Target, the Lsr2 protein of Nocardia: MAHRVLVTRVDDLDGESTADETVVFGLDGATYEIDLSAANAARLREQVEQWAERARKVRRTATSVRKPTTMTAVQSTAARQWARENGVTVSARGRVPGEVLRAYLDAGRSAAD

Starting design, a 74-residue minibinder: SYEDAVVDEVVRRVRRLIEEEGPSEEEALYYTWMNLWAVYAERGLSGLSNAEIRRLFRRAWARAKAILARKRAQ

Predicted complex (target, then binder):
Amino acid sequence: MAHRVLVTRVDDLDGESTADETVVFGLDGATYEIDLSAANAARLREQVEQWAERARKVRRTATSVRKPTTMTAVQSTAARQWARENGVTVSARGRVPGEVLRAYLDAGRSAAD
Amino acid sequence: SYEDAVVDEVVRRVRRLIEEEGPSEEEALYYTWMNLWAVYAERGLSGLSNAEIRRLFRRAWARAKAILARKRAQ
Repeated sequence: MAHRVLVTRVDDLDGESTADETVVFGLDGATYEIDLSAANAARLREQVEQWAERARKVRRTATSVRKPTTMTAVQSTAARQWARENGVTVSARGRVPGEVLRAYLDAGRSAAD
Repeated sequence: SYEDAVVDEVVRRVRRLIEEEGPSEEEALYYTWMNLWAVYAERGLSGLSNAEIRRLFRRAWARAKAILARKRAQ
């Protein structure tokens, strides 16, 4: 039997519930992450939806549409490997800069030709 | 060969994404490219030429496109 490590996160809002997911949200140019139970995550989304229905929608940007929603640490590692092999300087950690990510994806589109 | 093993693993990962998410062709292309580089890094490979990388990518992408086409025909 493989050894399994159980990591339990606590909901950041109530301080007691098990956090089932991490929700990312932004307001006025600031970006936040919060660990929430499924119930609290659903509540947050419903509250945001209520305001979004009454708000004026802004035009979508390319960076907010059709990005893989699952950009993970593994995908960032892959982008950094590409950058290293192509002589592009990137930090060892943190988010891959948007311009580096764009060049990485553009190289993929070019390779498809 | 190592090329076959890399391509097979990339295709295996992309097939799962296609079945689970129903991506657009452009999204599937990016999934193939990203997973190629992920497998490349995981296997400790380095120093492949641009031509070698393109060959691996084109092999994997051709198979992924076929999988996507079959999924959409369902």

The binder begins with its second helix lying across target Q81, W82 and E85 and the stretch from Y104 to A112, while its third helix meets target A111 and A112. All structures and outcomes here are computer predictions, untested at the bench. Each variant is compared with the parent, the best design so far.

## Variant 1

Q: What does Y40K/K71A do to the starting design?

A: Predicted affinity is higher, so this becomes the parent. In helix 2, Y40 packs against target Q81 and E85 and hydrogen-bonds to the latter; the positive lysine makes a salt bridge with E85 instead. Position 71 has no lasting contact either way, so charge pairing is the likelier explanation.

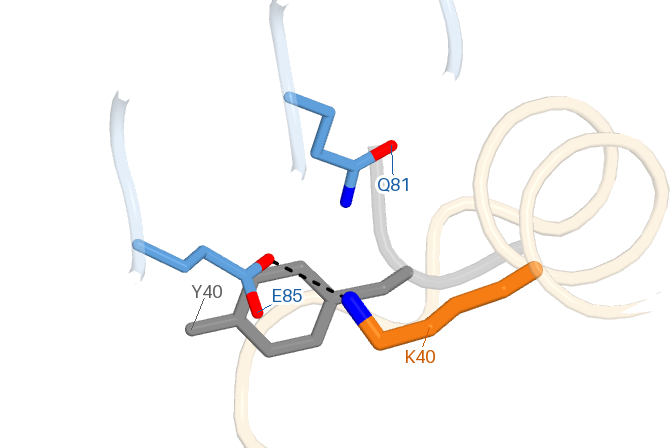
Y40K beside target Q81 and E85, with the old side chain gray, the new orange and target residues blue. Throughout, dashed lines are the polar contacts of just the one model drawn; the discussion ignores those that don't recur across predictions.

## Variant 2

Q: How does K40Q/R54F fare?

A: It underperforms badly in silico and cannot be placed reliably. Neutral glutamine cannot keep the salt bridge to target E85, and phenylalanine removes a charge from helix 3 near target S110, A111 and D113. Either could be responsible.

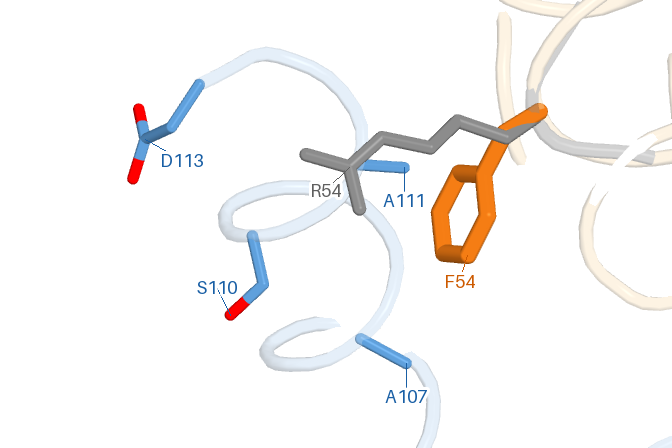
R54F overlaid on the parent's pose, near target A111 and D113.

## Variant 3

Q: What about E27N/M34F/E42F, all in helix 2?

A: The set is expected to hurt greatly, and the binding position becomes uncertain. E27 and E42 only graze the target, but M34 nestles against target Q75, Y104 and L105, where a rigid ring may fit less well than flexible methionine.

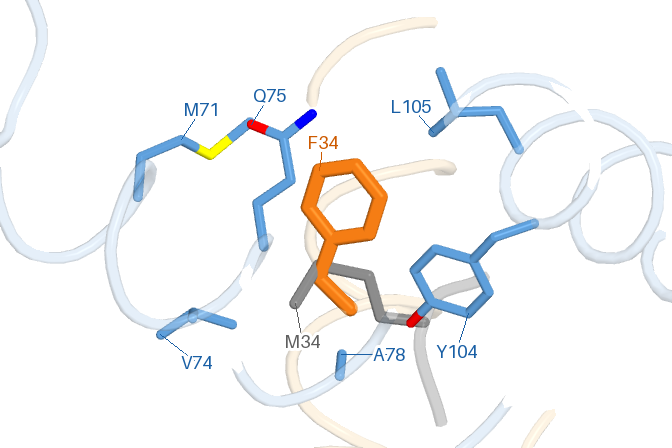
M34F among target Q75, Y104 and L105.

## Variant 4

Q: What follows from adding aromatic rings with E21Y/A38F?

A: The variant outperforms the parent in silico and replaces it. Y21 in helix 1 reaches target V65 and P68, which glutamate does not. Where A38 merely brushes the surface, F38 packs against target V74, T77 and A78. The binder shifts, and M34 and W37 leave target Y104, but the newly covered nonpolar surface plausibly compensates.

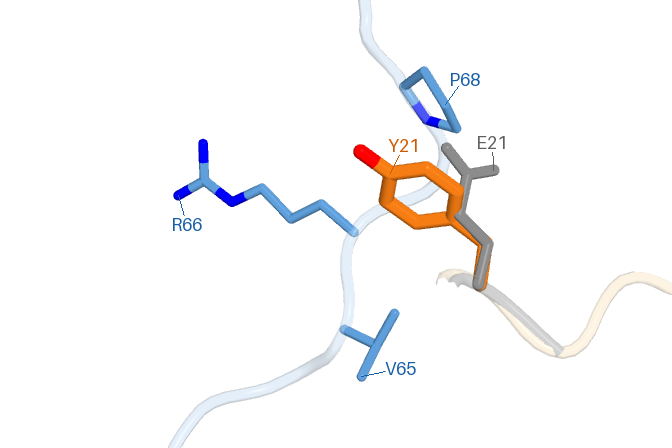
E21Y near target V65, R66 and P68, with the old binder overlaid on the new pose.

## Variant 5

Q: Does R12A/R54M help or hurt?

A: Predicted affinity is far lower, with no dependable placement. R54 now rests against target A111, while R12 in helix 1 makes no lasting contact. Losing that packing or the positive charges may matter.

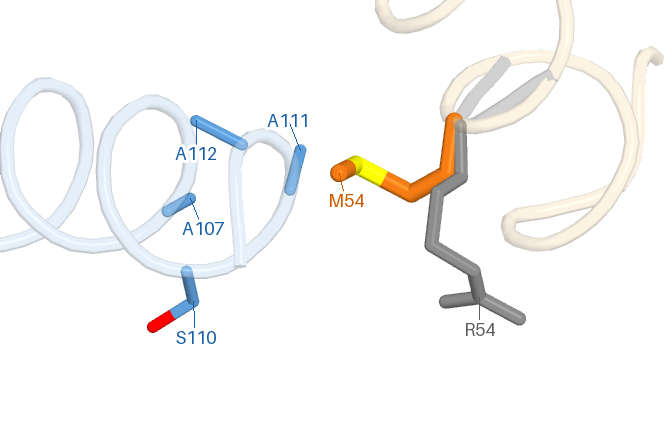
R54M overlaid on the parent's pose, near target S110, A111 and A112.

## Variant 6

Q: What happens when A41E/G47D adds two acids?

A: In silico it falls far behind, and its pose is unresolved. A41 in helix 2 skims target Q81, and G47 in the following loop skims target E85. Negative charges so near E85 may be repelled.

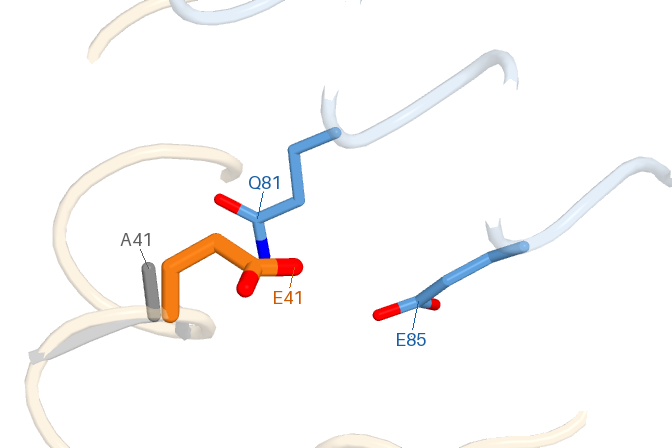
A41E overlaid on the parent's pose, beside target Q81 and E85.

## Variant 7

Q: And E26I/K40E?

A: This pair is expected to hurt severely, leaving no trustworthy pose. In the parent, E26 forms a salt bridge with target R109, and K40 with target E85. Isoleucine cannot pair charges, and glutamate at 40 would face its own kind.

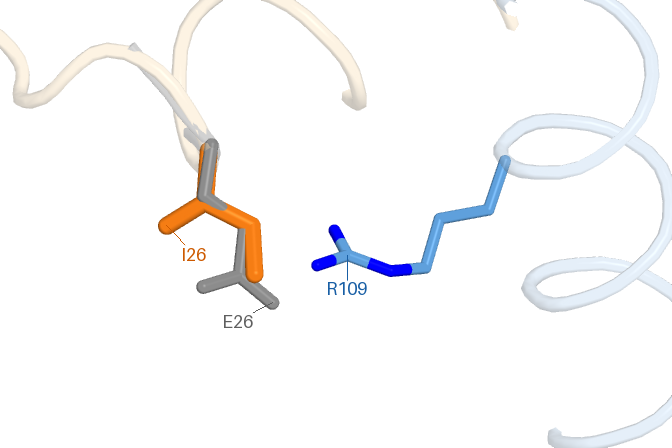
E26I overlaid on the parent's pose, beside target R109.

## Variant 8

Q: Where does R16Y/E20H/R54V leave the design?

A: Predicted affinity is much lower, and the placement is doubtful. In helix 1, R16 has no regular partner and E20 just grazes target V65. Short valine may miss the contact R54 makes with target A111, though its role is not isolated.

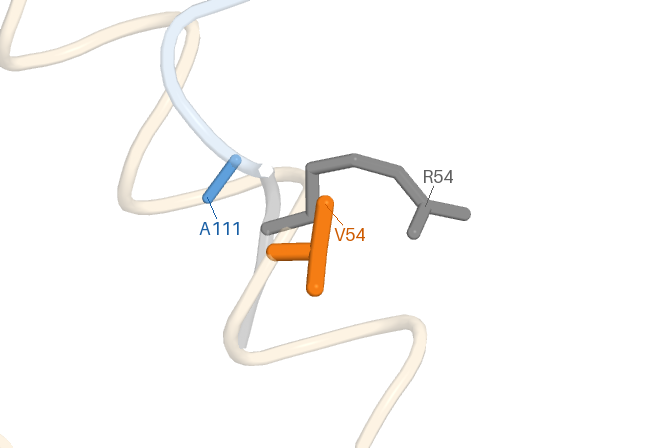
R54V overlaid on the parent's pose, beside target A111.

## Variant 9

Q: What comes of G22D/V39L/I53V?

A: It outperforms the parent by a wide margin in silico and is carried forward. D22, in the first loop, only brushes target K57; L39 and V53 hold no target contact. Elsewhere, binder L17 gains target M71, W33 gains target A111 and W37 regains target Y104, while F38 leaves target A78. The helices may seat better, but the changed residues' own contacts do not explain the gain.

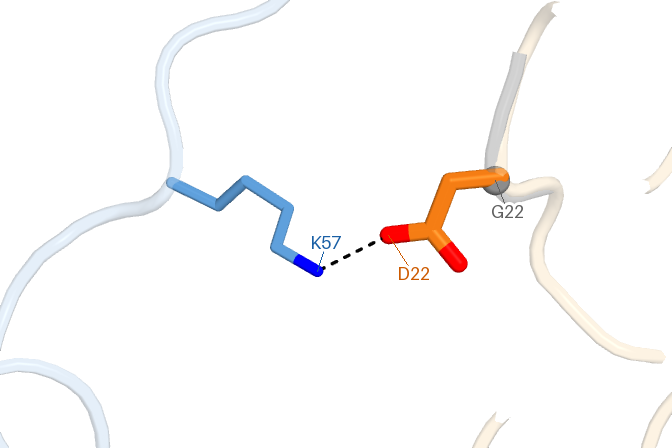
G22D near target K57, with the old binder overlaid on the new pose.

## Variant 10

Q: How do the lysines of Y21K/R54K compare?

A: Predicted affinity is lower. Y21 now packs against target M71 and R54 against target A111, and each lysine makes only glancing contact. Position 54 stays positive, so lost packing seems the likelier cause.

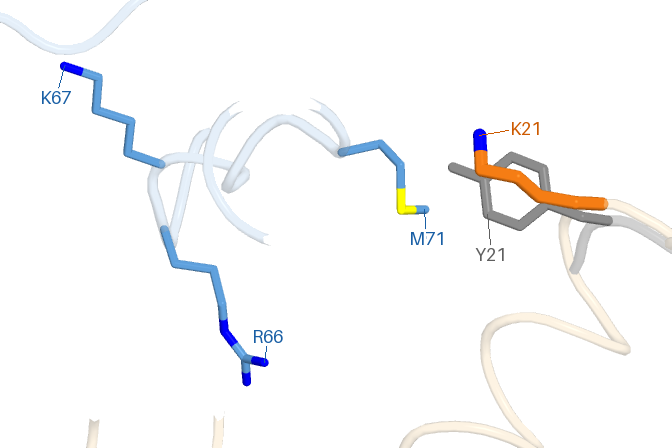
Y21K near target R66, K67 and M71.

## Variant 11

Q: What is the effect of E26Q/E27D?

A: Predicted affinity is essentially unchanged, and the parent stays. E26 has by now lost its partner, and Q26 only skims target R109. Shorter D27 drops the salt bridge from E27 to target R59, while binder Y30 gains a hydrogen bond to target R109. The bridge may be dispensable, or its loss offset.

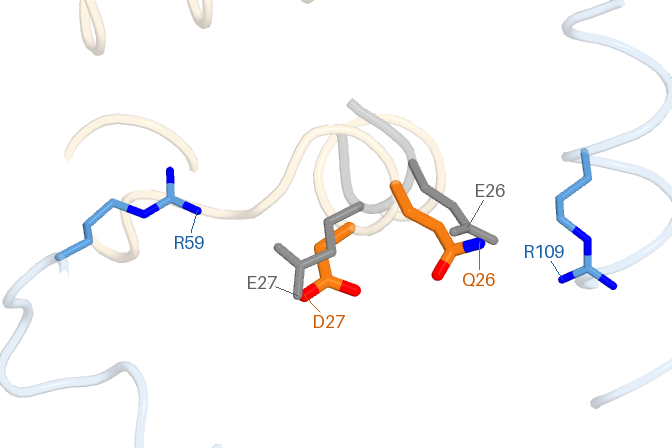
E26Q/E27D with target R59 and R109.

## Variant 12

Q: How does L17P/E20N/G47V perform?

A: It underperforms heavily in silico. Proline, which tends to break helices, keeps little of L17's contact with target M71. N20 grazes target R60 and V65, and V47 finds no partner. The binder shifts, pulling M34 off target M71 and V74 and W33 off target A111, perhaps because helix 1 is distorted.

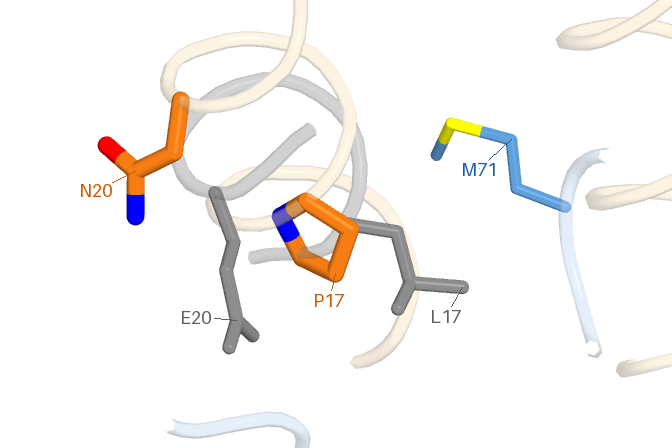
L17P/E20N near target M71, with the old binder overlaid on the new pose.

## Variant 13

Q: What should we expect from Y30W/S46Q?

A: It is expected to hurt considerably. In helix 2, W30 keeps the tyrosine's contact with target L105 and adds target K67 and Q75. Loop residue 46 brushes target Q81 and E85 before and after. The contacts leave the loss unexplained: touching more is not necessarily fitting better.

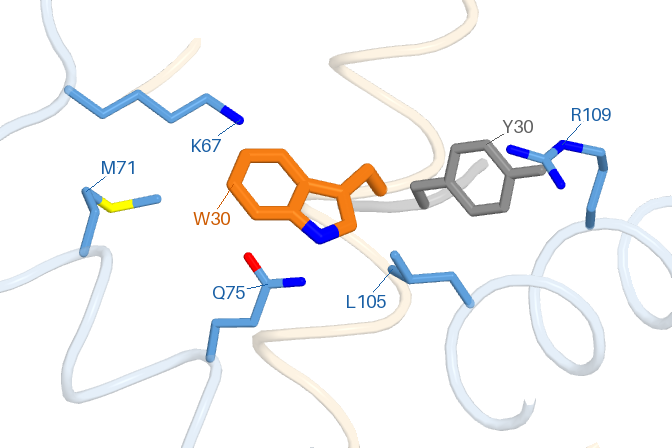
Y30W among target K67, Q75 and L105.

## Variant 14

Q: What does Y21N/W33F/W37L bring?

A: Predicted affinity drops steeply, and no reliable pose emerges. In the parent, W33 hydrogen-bonds to the backbone of target Y104 and lies over target A107, G108 and A111; phenylalanine lacks that donor. Leucine offers less surface than W37 to target A78, Q81, W82, E85 and Y104. Asparagine also removes the ring on target M71, so the cause cannot be singled out.

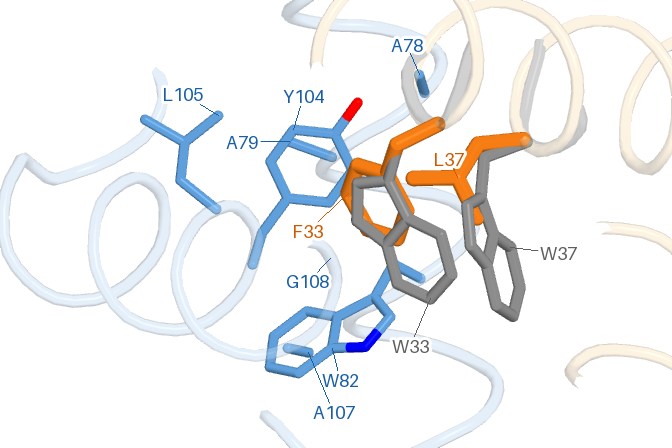
W33F/W37L overlaid on the parent's pose, near target W82, Y104 and G108.

## Variant 15

Q: What about L17M/E26D/K40M?

A: It greatly underperforms in silico, with its position left uncertain. M17 could in principle replace L17 against target M71, and E26 has no contact to lose. Suspicion falls on M40, which is long like lysine but has no charge for target E85.

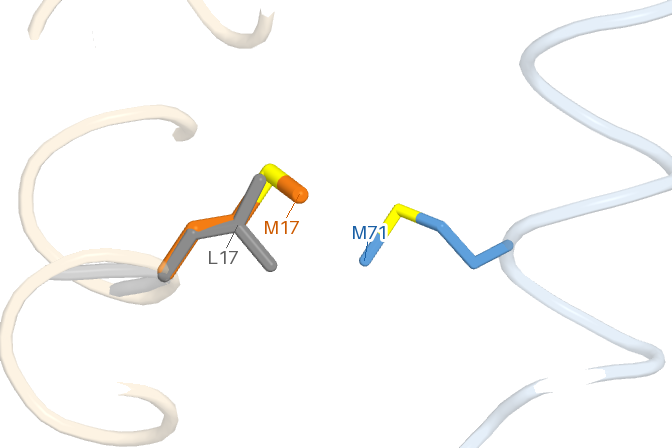
L17M overlaid on the parent's pose, beside target M71.

## Variant 16

Q: How does E26V/L29F turn out?

A: Predicted affinity is far lower. V26 grazes target M71, and F29 extends leucine's contact with target A112 to G108 and R109. Meanwhile binder L17, Y31 and M34 all lose target M71. The added bulk may lever helix 2 away from that patch.

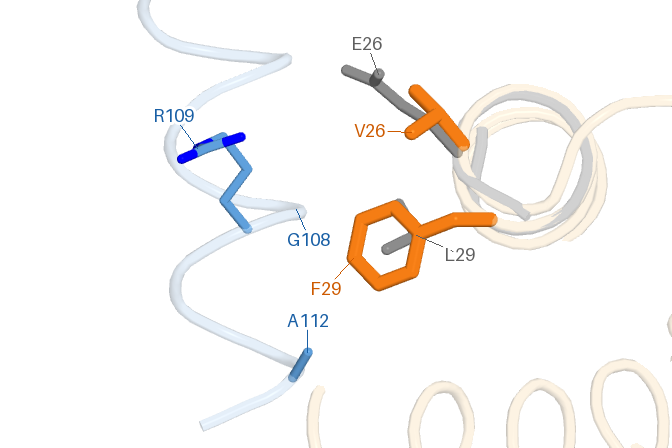
E26V/L29F near target G108, R109 and A112, with the old binder overlaid on the new pose.

## Variant 17

Q: What does K40T/L45F do?

A: The pair is expected to hurt a great deal. T40 gives up the salt bridge to target E85 and only skims target Q81, while loop residue F45 loses leucine's light touch on E85. The binder shifts and L17 leaves target M71, possibly because the anchor at 40 is gone.

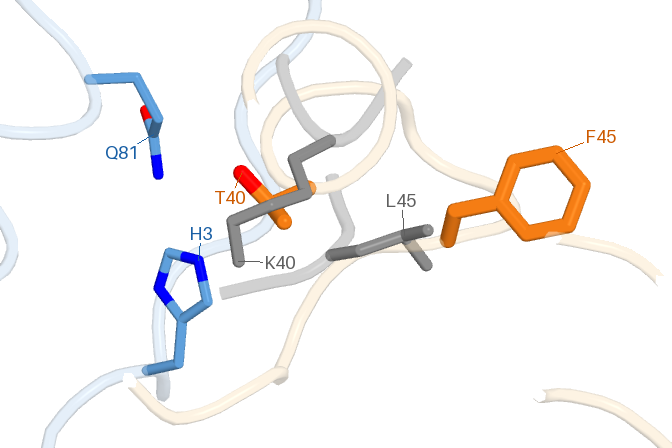
K40T/L45F with target H3 and Q81, the old binder overlaid on the new pose.

## What the target wants

Q: Which design comes out on top, and what does it teach?

A: Variant 9, carrying Y40K/K71A, E21Y/A38F and G22D/V39L/I53V, far outperforms the start in silico and has a confidently predicted interface.

Its sequence: SYEDAVVDEVVRRVRRLIEEYDPSEEEALYYTWMNLWFLKAERGLSGLSNAEVRRLFRRAWARAKAILARARAQ

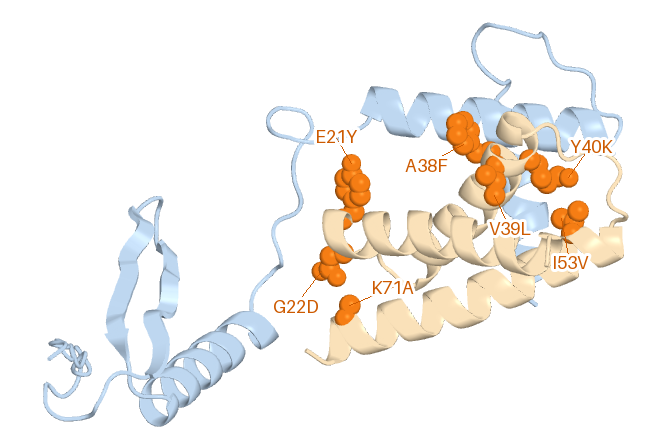
The final complex, target pale blue and binder pale orange, with side chains that differ from the start as orange spheres.

The predictions favor a largely nonpolar face centered on binder helix 2. Tryptophan suits position 33, bonding to the backbone of target Y104, and position 37, against target W82 and Y104. Binder L17, Y21, Y31 and M34 cover target M71, and an aromatic at 38 covers target V74 and T77. Binder L29, R54 and F57 rest on target A111 and A112, with R58 hydrogen-bonding to the A111 backbone.

They also favor lysine at 40 opposite target E85, and arginine at 54. Every variant replacing either does worse, though always alongside other changes. Binder positions 26 and 27 tolerate at least mild polar substitutions.

With the same caution about combined changes, the predictions argue against acids near target E85, proline in helix 1, smaller residues at 33 and 37, and extra bulk at 29, 30 or 34.